The starting design is a 71-residue minibinder that lays two helices against its target, the 50S ribosomal protein L11 methyltransferase from Xanthomonadaceae.

Target sequence: ERLGGGDVLDFGCGSGILALAALKLGAVYAVGVDNDPQALLASRENALRNRVAERLEVYLPAEAPVRRYPVVVANILASTLVALAERLAGYVAPGGRLALSGILRGEEEEVLRCYAVWLDVLGCEEEDGWIRIDGVRRC

Starting binder sequence: QIMSLEEVKKDFYSLFEDEFSFFLKKFDNEEEDEEYKKILSLALKKPFLQILRLLEFIYEEMEKKKKKKKK

Modelled complex:
């Protein structure tokens, strides 16, 4: 609405669970982006159910505001992370944080190489065959 | 009200079950191999673990913000 940015962007938000969790964990405002209109509907319904609807906005990628966020998370497939890396990195404020999941063991090298263009990577951790990468956006 | 990480995990259980279907839809592009759909479907039986890893990340970031701002 106004020119304020949200605290957390959930790219590929699906049901909205990460955006809603961020609000429950202390974020003041959250934005979800998903290419699937049904995901946007589900996110809004879940926000109402969880009594946080006024603190969540969701958008199709083409309609998302041009903004940067202090925290960005994305739980999407590694091939999509690579394909959309410039867009995802562009949502992260300088000095802001980005965390990526949806990465299988063996896929992390390509994602790391791709995102090192924009991020200082701080973590690349595996659990049960799944990788989480996180880092800080360089200026 | 700000919730603990464990409280958030508990409240969001039902949403974990729905997330799998949205995650699979991300495979719906024109260049997907059908044989990879079977392999990825098996690997995606644990999408909740990926979500838990990002929940932990979000929790840590929110705790940092609380310490930088007054309570």
């Amino acid at each position: 609405e106004r020119l304020g940015g949200g605290d957390v962007l959930d790219f590929g938000c699906g049901s909205g669970i990460l955006a809603l969790a961020a609000l429950k964990l202390g974020a003041v405002y959250a934005v979800g982006v998903d290419n699937d209109p049904q995901a946007l509907l589900a996110s809004r319904e879940n926000a109402l159910r969880n009594r946080v609807a006024e603190r969540l906005e969701v958008y199709l990628p083409a309609e998302a505001p041009v903004r940067r966020y202090p925290v960005v998370v994305a739980n999407i497939l590694a091939s999509t992370l690579v394909a959309l890396a410039e867009r995802l990195a562009g949502y992260v404020a300088p000095g802001g944080r980005l965390a990526l999941s949806g990465i299988l063991r063996g896929e992390e090298e390509e994602v790391l190489r791709c995102y090192a263009v924009w991020l200082d990577v701080l973590g690349c951790e595996e659990e049960d065959g799944w990788i989480r990468i996180d880092g800080v956006r360089r200026c | 009200q700000i919730m603990s990480l464990e409280e958030v995990k508990k409240d969001f259980y039902s949403l974990f079950e729905d997330e799998f279907s949205f995650f699979l839809k991300k495979f719906d592009n024109e260049e997907e191999d059908e044989e990879y759909k079977k392999i990825l479907s098996l690997a995606l039986k644990k999408p909740f673990l990926q979500i838990l890893r990002l929940l932990e990340f979000i929790y840590e970031e929110m705790e940092k913000k609380k310490k930088k701002k007054k309570k």

The binder's opening loop and first helix run along the target helix bearing I17, A21, K24 and L25. Its second helix sets L54, F57 and I58 into a hydrophobic patch that includes target L18, V73 and A99, with salt bridges around the rim. Every structure and effect on binding described here is a computational prediction, not a measurement.

Each trial is compared with the incumbent, the best design so far. Residues belong to the binder unless marked as the target's.

What does Q50->R do to binding? It leaves predicted binding about the same. In the second helix, Q50 rests against target S101 and W130. The variant cannot be placed reliably on the target, so the arginine's contacts are unknown and the verdict is tentative. The starting design remains the incumbent.

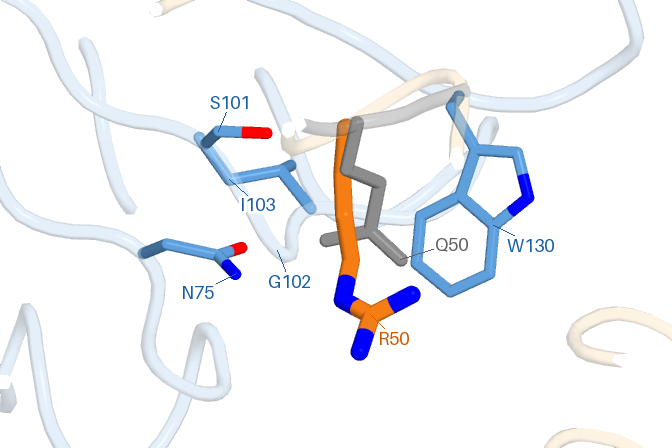
Q50->R near target S101 and W130, with the old side chain gray, the new one orange and target residues blue. In every panel, a dashed line is a polar contact in that particular model; some don't hold up in repeat predictions, and the text doesn't count them.

By your best estimate, do K46->L, R53->H, E61->D and K64->Q together strengthen, weaken or preserve binding? They preserve it, by this estimate, and are not adopted. The shorter H53 and D61 lose the salt bridges to target E125, E127 and R97, while Q64 removes a positive charge near target R97. The binder shifts, and L46 settles against target E127, D128 and W130. Gains and losses may cancel.

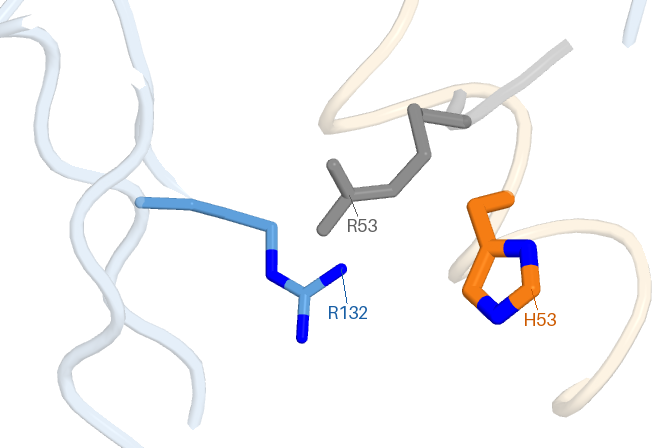
R53->H beside target R132, with the old binder laid onto the new pose.

Is E19->Y expected to enhance or reduce affinity? Neither is expected, so the incumbent stands. This first-helix glutamate hydrogen-bonds to target S15, whereas tyrosine leans on target I17. Salt bridges also come and go elsewhere, including a new one from D11 to target K24, with no net benefit.

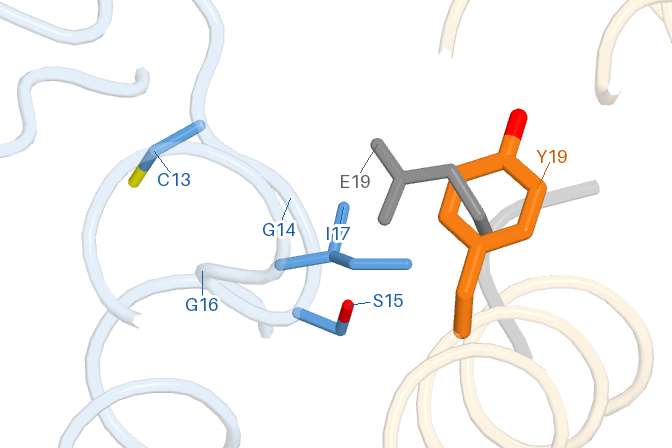
E19->Y near target S15 and I17.

Would you keep the F23->S variant or drop it? Predicted binding hardly shifts, so the incumbent stays. F23, in the first helix, covers target L77, a hydrophobic contact that small, polar serine is unlikely to replace. The variant's placement is uncertain, so this is weak evidence that the ring is dispensable.

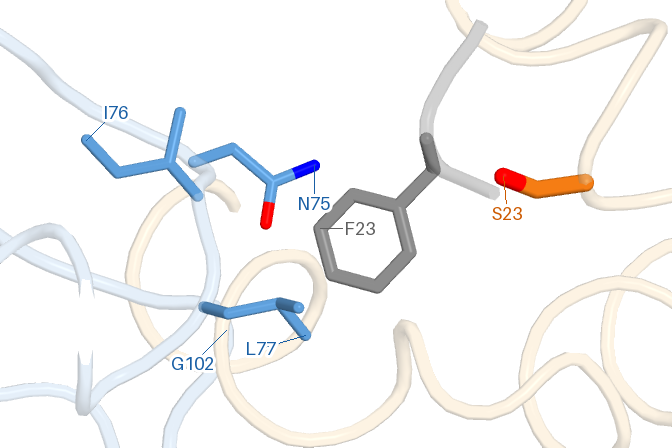
F23->S near target L77, with the variant laid onto the earlier design's pose.

Is F16->L likely to strengthen binding? No, it is predicted to be neutral and is set aside. F16 only grazes target I17 from the first helix. Leucine makes fuller contact there, apparently too small a gain to matter.

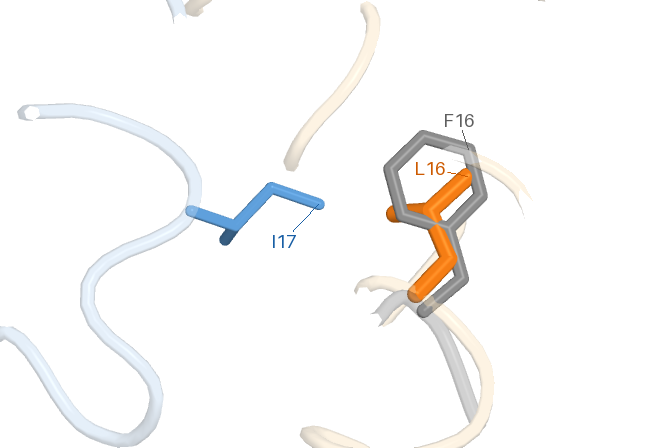
F16->L beside target I17.

Does L55->I tend to improve or spoil binding? It improves predicted binding and becomes the incumbent. Both side chains reach from the second helix to target A21, so the direct contact does not explain the gain. Elsewhere, D11 pairs with target K24 and Q50 hydrogen-bonds to target R132, while R53 loses its bridge to target E125 and its backbone bond to target R132. Isoleucine, branched nearer the backbone, may seat the helix a little differently.

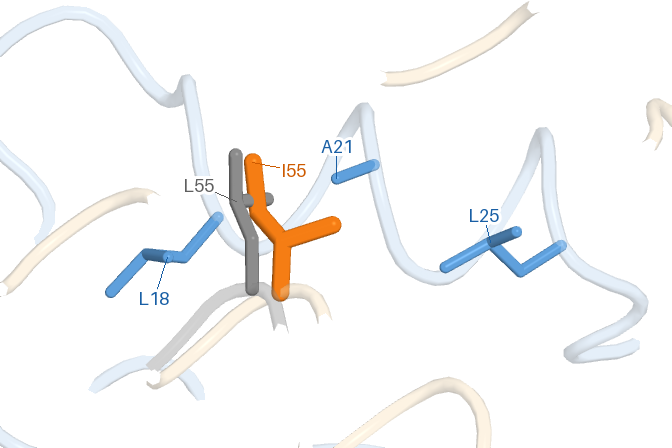
L55->I among target L18, A21 and L25.

What do D18->A, Q50->M, R53->E and E61->M do to binding? They impair predicted binding and are dropped. M50 and M61 keep their nonpolar contacts but cannot supply the hydrogen bond to target R132 or the salt bridge to target R97. E53 now attracts target R132 but faces the like charge of target E127. Position 18 is marginal either way, though D11 loses its bridge to target K24. Lost polar pairings are a plausible cause, but no swap can be singled out.

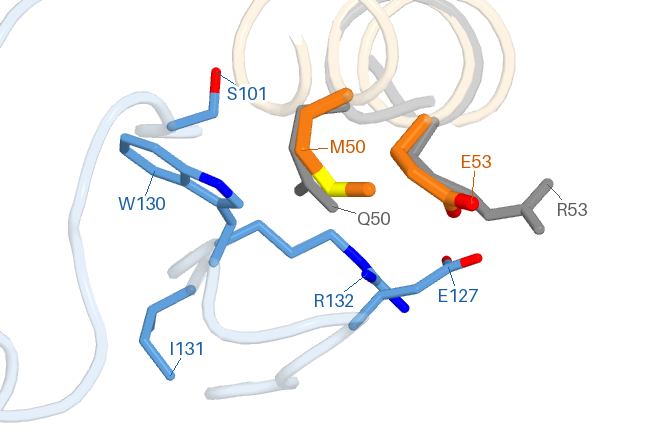
Q50->M and R53->E near target E127, W130 and R132.

What is your best estimate of how F12->M affects binding? It strengthens it greatly, by this estimate, and is carried forward. In the incumbent, F12 contacts only target I17, having lost the wider reach it had at the start. Methionine lies along target I17, L20, A21 and K24, and F16 also comes to rest on target I17. A flexible hydrophobic chain probably follows this helical surface better than a rigid ring.

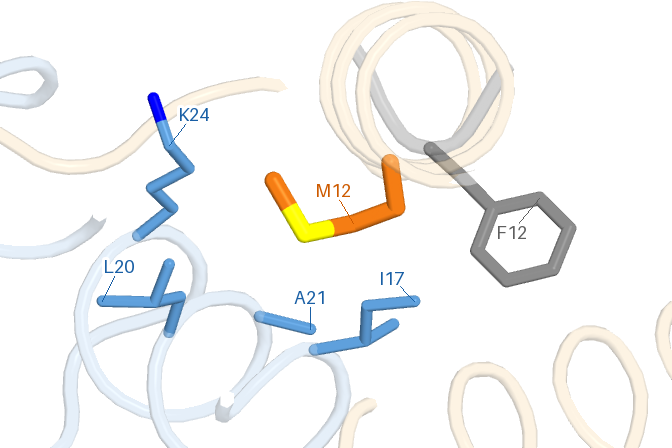
F12->M against target I17, L20, A21 and K24.

Is L49->R expected to enhance or reduce affinity? Neither is expected, and the incumbent holds. This second-helix leucine touches target E127, and arginine adds salt bridges to target E127 and D128. The charges match, but Q50 loses its bond to target R132 and L54 leaves target A99, which may offset the benefit.

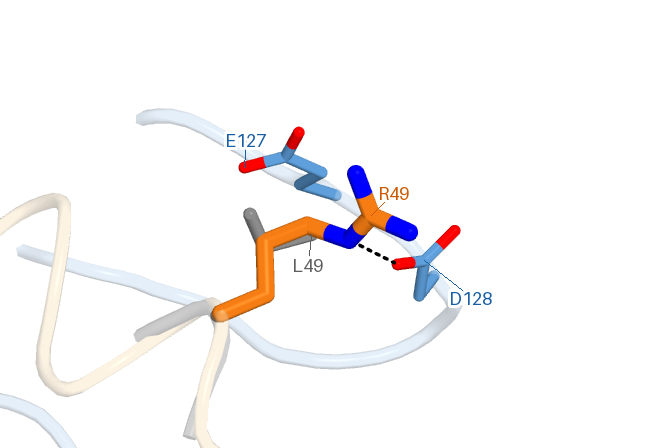
L49->R beside target E127 and D128.

Would you keep or drop a variant with L15->N, R53->K, I58->P and K65->L? Drop it, since predicted binding suffers badly and no reliable placement emerges. In the incumbent, L15 meets target I17 and N46, R53 and K65 pair with target E127 and D7, and I58 nestles among target L18, A22 and V73. Proline tends to break helices, making it a natural suspect, but the other swaps could contribute.

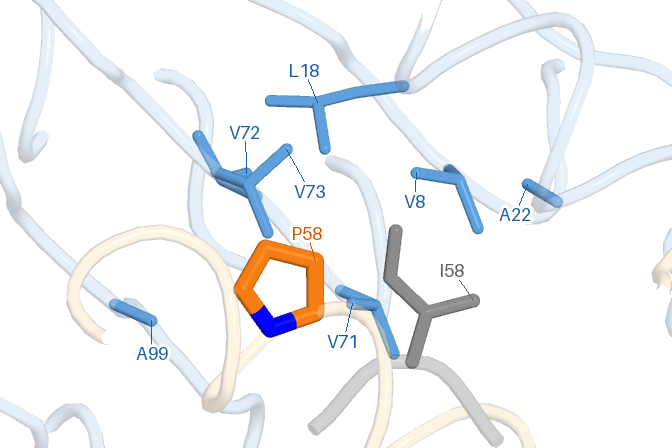
I58->P near target L18, A22 and V73, with the variant laid onto the earlier design's pose.

Is K25->E likely to strengthen binding? No, the prediction is neutral and the swap is left out. K25, in the first helix, paired with target D36 at the start but has no lasting partner in the incumbent. Glutamate finds none either, which probably explains why reversing the charge matters so little.

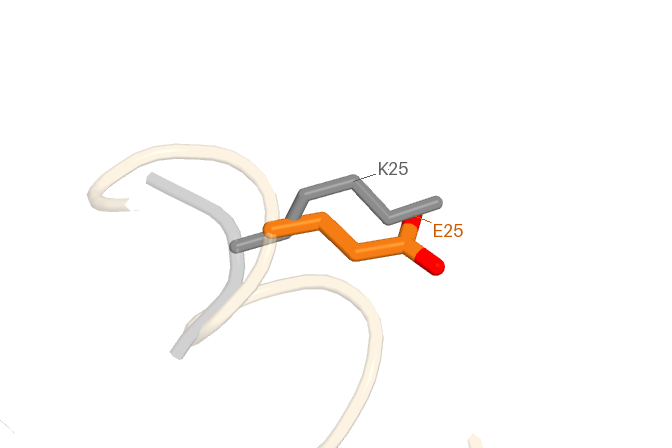
K25->E, with no target residue close enough to be drawn.

Does D11->F tend to improve or spoil binding? It spoils predicted binding severely and is rejected. The first helix trades its salt bridge to target K24 for a ring against target N50. M12 also loses target L20 and K24, and L15 loses target N46. The acid may help hold this stretch where its hydrophobic neighbors fit.

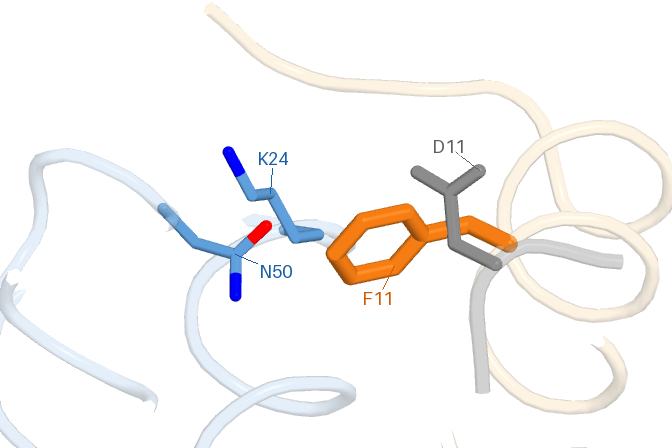
D11->F near target K24 and N50.

What does E19->Q do to binding? It leaves predicted binding unchanged, and the incumbent stays. Glutamine keeps the hydrogen bond to target S15, which needs no charge. Since tyrosine was tolerated too, this position seems permissive.

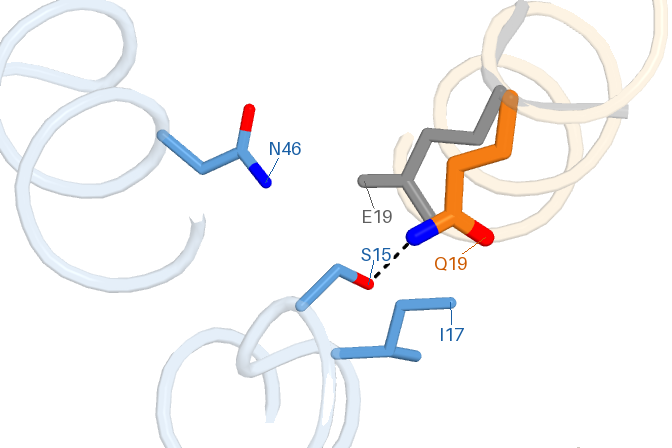
E19->Q near target S15, I17 and N46.

By your best estimate, does I58->L strengthen, weaken or preserve binding? It preserves it, by this estimate, without displacing the incumbent. Leucine keeps target L18, A22 and V73 and also reaches target V8, while Q50 exchanges target R132 for target S101 and G102. The pocket seems to accept either aliphatic shape.

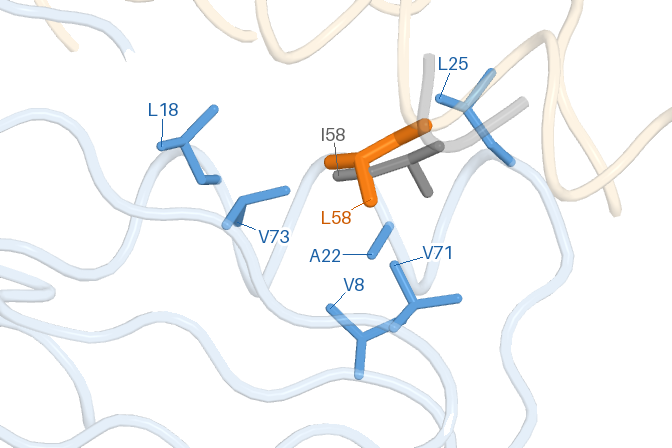
I58->L among target V8, L18, A22 and V73.

Are L49->E, I51->V, E61->Q and M62->K together expected to enhance or reduce affinity? They are expected to reduce it and are discarded. E49 loses contact with target E127, perhaps through repulsion. Q61 gives up the bridge to target R97, and K62 leaves the nonpolar target L25 and A27. The binder moves, and V51 meets target L18 and V73 where isoleucine had only glancing contacts, evidently not enough to compensate.

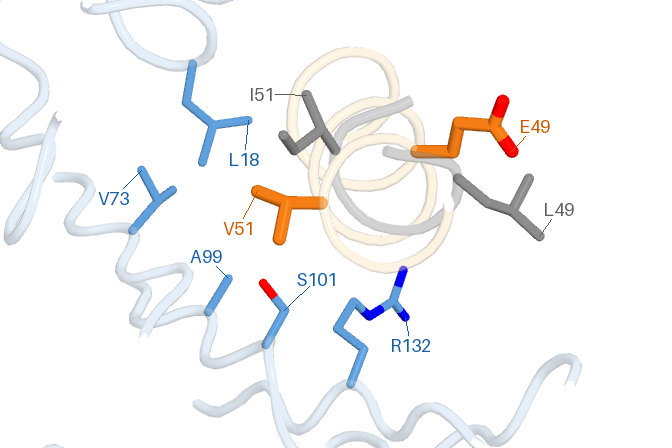
I51->V and L49->E near target L18, V73 and R132, with the old binder laid onto the new pose.

Would you keep or drop a variant with V8->S, E19->R, L49->F and R53->Q? Drop it, as predicted binding falls sharply. Serine abandons valine's contacts with target A21, K24 and L25. In a shifted pose, the opening loop also lets go of target K24, L25 and G26. R19 takes over the bridge to target E127, F49 touches target E127 and D128, and Q53 bonds to the backbone of target W130. Losing the N-terminal grip may be the main cost, though no trial isolates it.

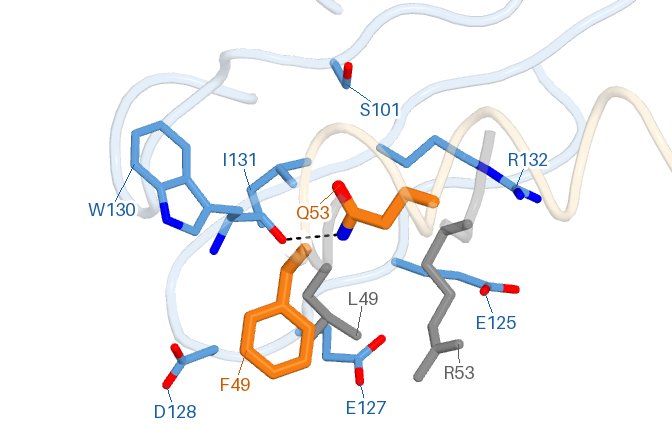
R53->Q and L49->F near target E127, D128, W130 and R132.

Are M3->Q, D11->E, L49->R and Q50->R together likely to strengthen binding? Yes, they are predicted to, and this variant becomes the incumbent. In the opening loop, Q3 keeps the backbone bond to target K24 and adds another hydrogen bond to it, while E11 preserves the salt bridge. R49 pairs with target E127 and D128, and R50 stays on target W130 but loses the bond to target R132. Each arginine looked neutral alone in an earlier design, so the gain may come from the swaps around target K24 or from the combination.

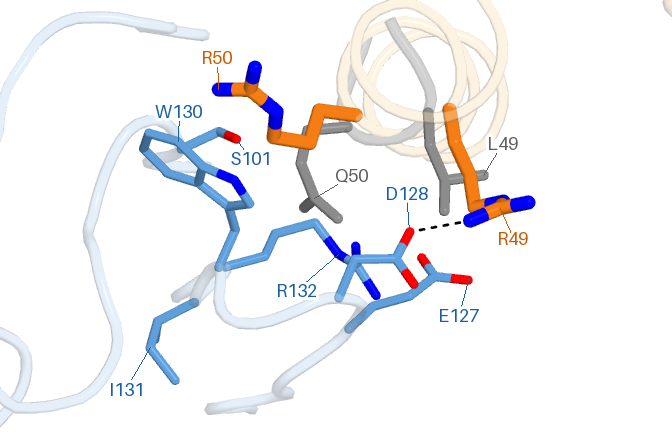
Q50->R and L49->R near target E127, D128 and W130.

Does I2->R tend to improve or spoil binding? The prediction suggests neither, so I2 stays. Arginine keeps the contact with target L25, presumably through its aliphatic stem, but loses target G26. This end of the loop seems able to accommodate a charge.

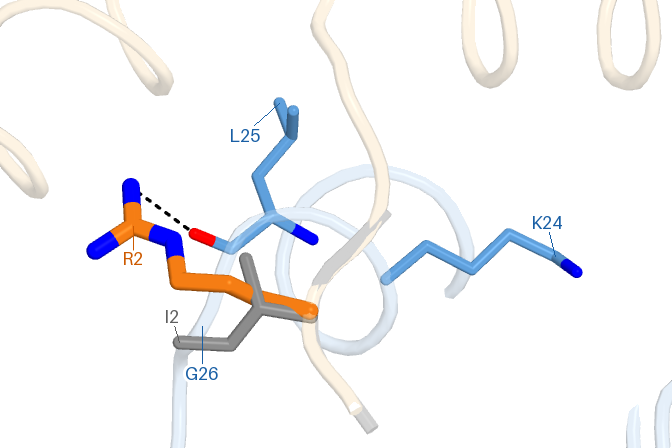
I2->R near target K24, L25 and G26.

What do L15->K, F16->M, R53->V and F57->Y do to binding? They impair predicted binding and are not kept. K15 leaves target I17 and N46 for target L20, while M16 stays on target I17. V53 cannot form the bridge to target E127. Y57 gains a hydrogen bond to target R97 but loses target V73. Weaker hydrophobic contact and the missing bridge could both contribute.

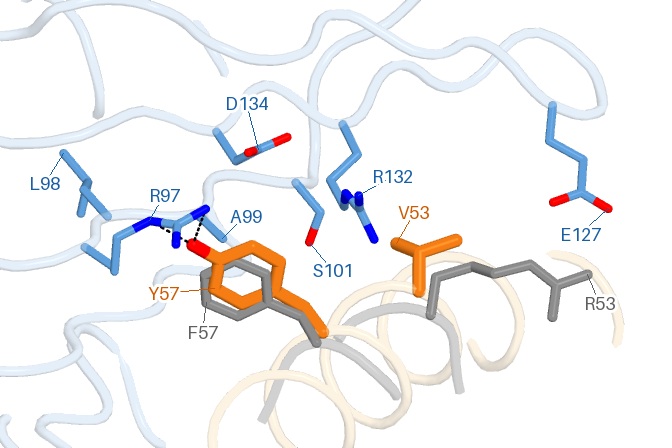
F57->Y and R53->V near target R97, A99, E127 and R132.

The best design overall carries M3->Q, D11->E, F12->M, L49->R, Q50->R and L55->I. Its interface is modelled with confidence, and it is predicted to bind far better than the start.

Final binder sequence: QIQSLEEVKKEMYSLFEDEFSFFLKKFDNEEEDEEYKKILSLALKKPFRRILRLIEFIYEEMEKKKKKKKK

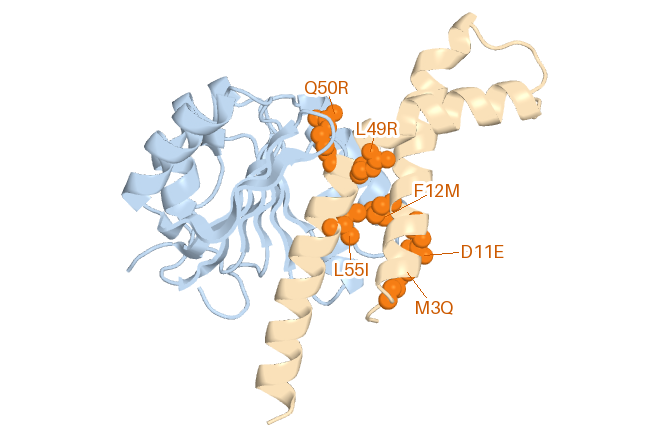
The final complex, with the target pale blue, the binder pale orange and the side chains that differ from the start as orange spheres.

Against this target, the predictions favor close hydrophobic coverage of the helix running from target I17 to L25. Methionine at 12 and isoleucine at 55 have the clearest support, flanked by V8, L15 and M62. L54, F57 and isoleucine or leucine at 58 fill the neighboring patch around target L18, V73 and A99.

At the rim, the predictions favor an acid at 11 for target K24, which Q3 also holds. Arginines at 49 and 53 complement the acidic target E127 and D128, and E61 pairs with target R97. These latter pairings are less certain requirements, since R49 alone brought no gain and one shifted variant managed without R53 and E61. Positions 2, 16, 19 and 25 tolerate the single swaps tried.

The clearest thing to avoid is phenylalanine at 11. Proline at 58 and polar residues at 8, 15 or 62 also look risky, though they appear only alongside other swaps. An added contact or salt bridge often brings no predicted gain, so judge each swap by what happens across the whole interface.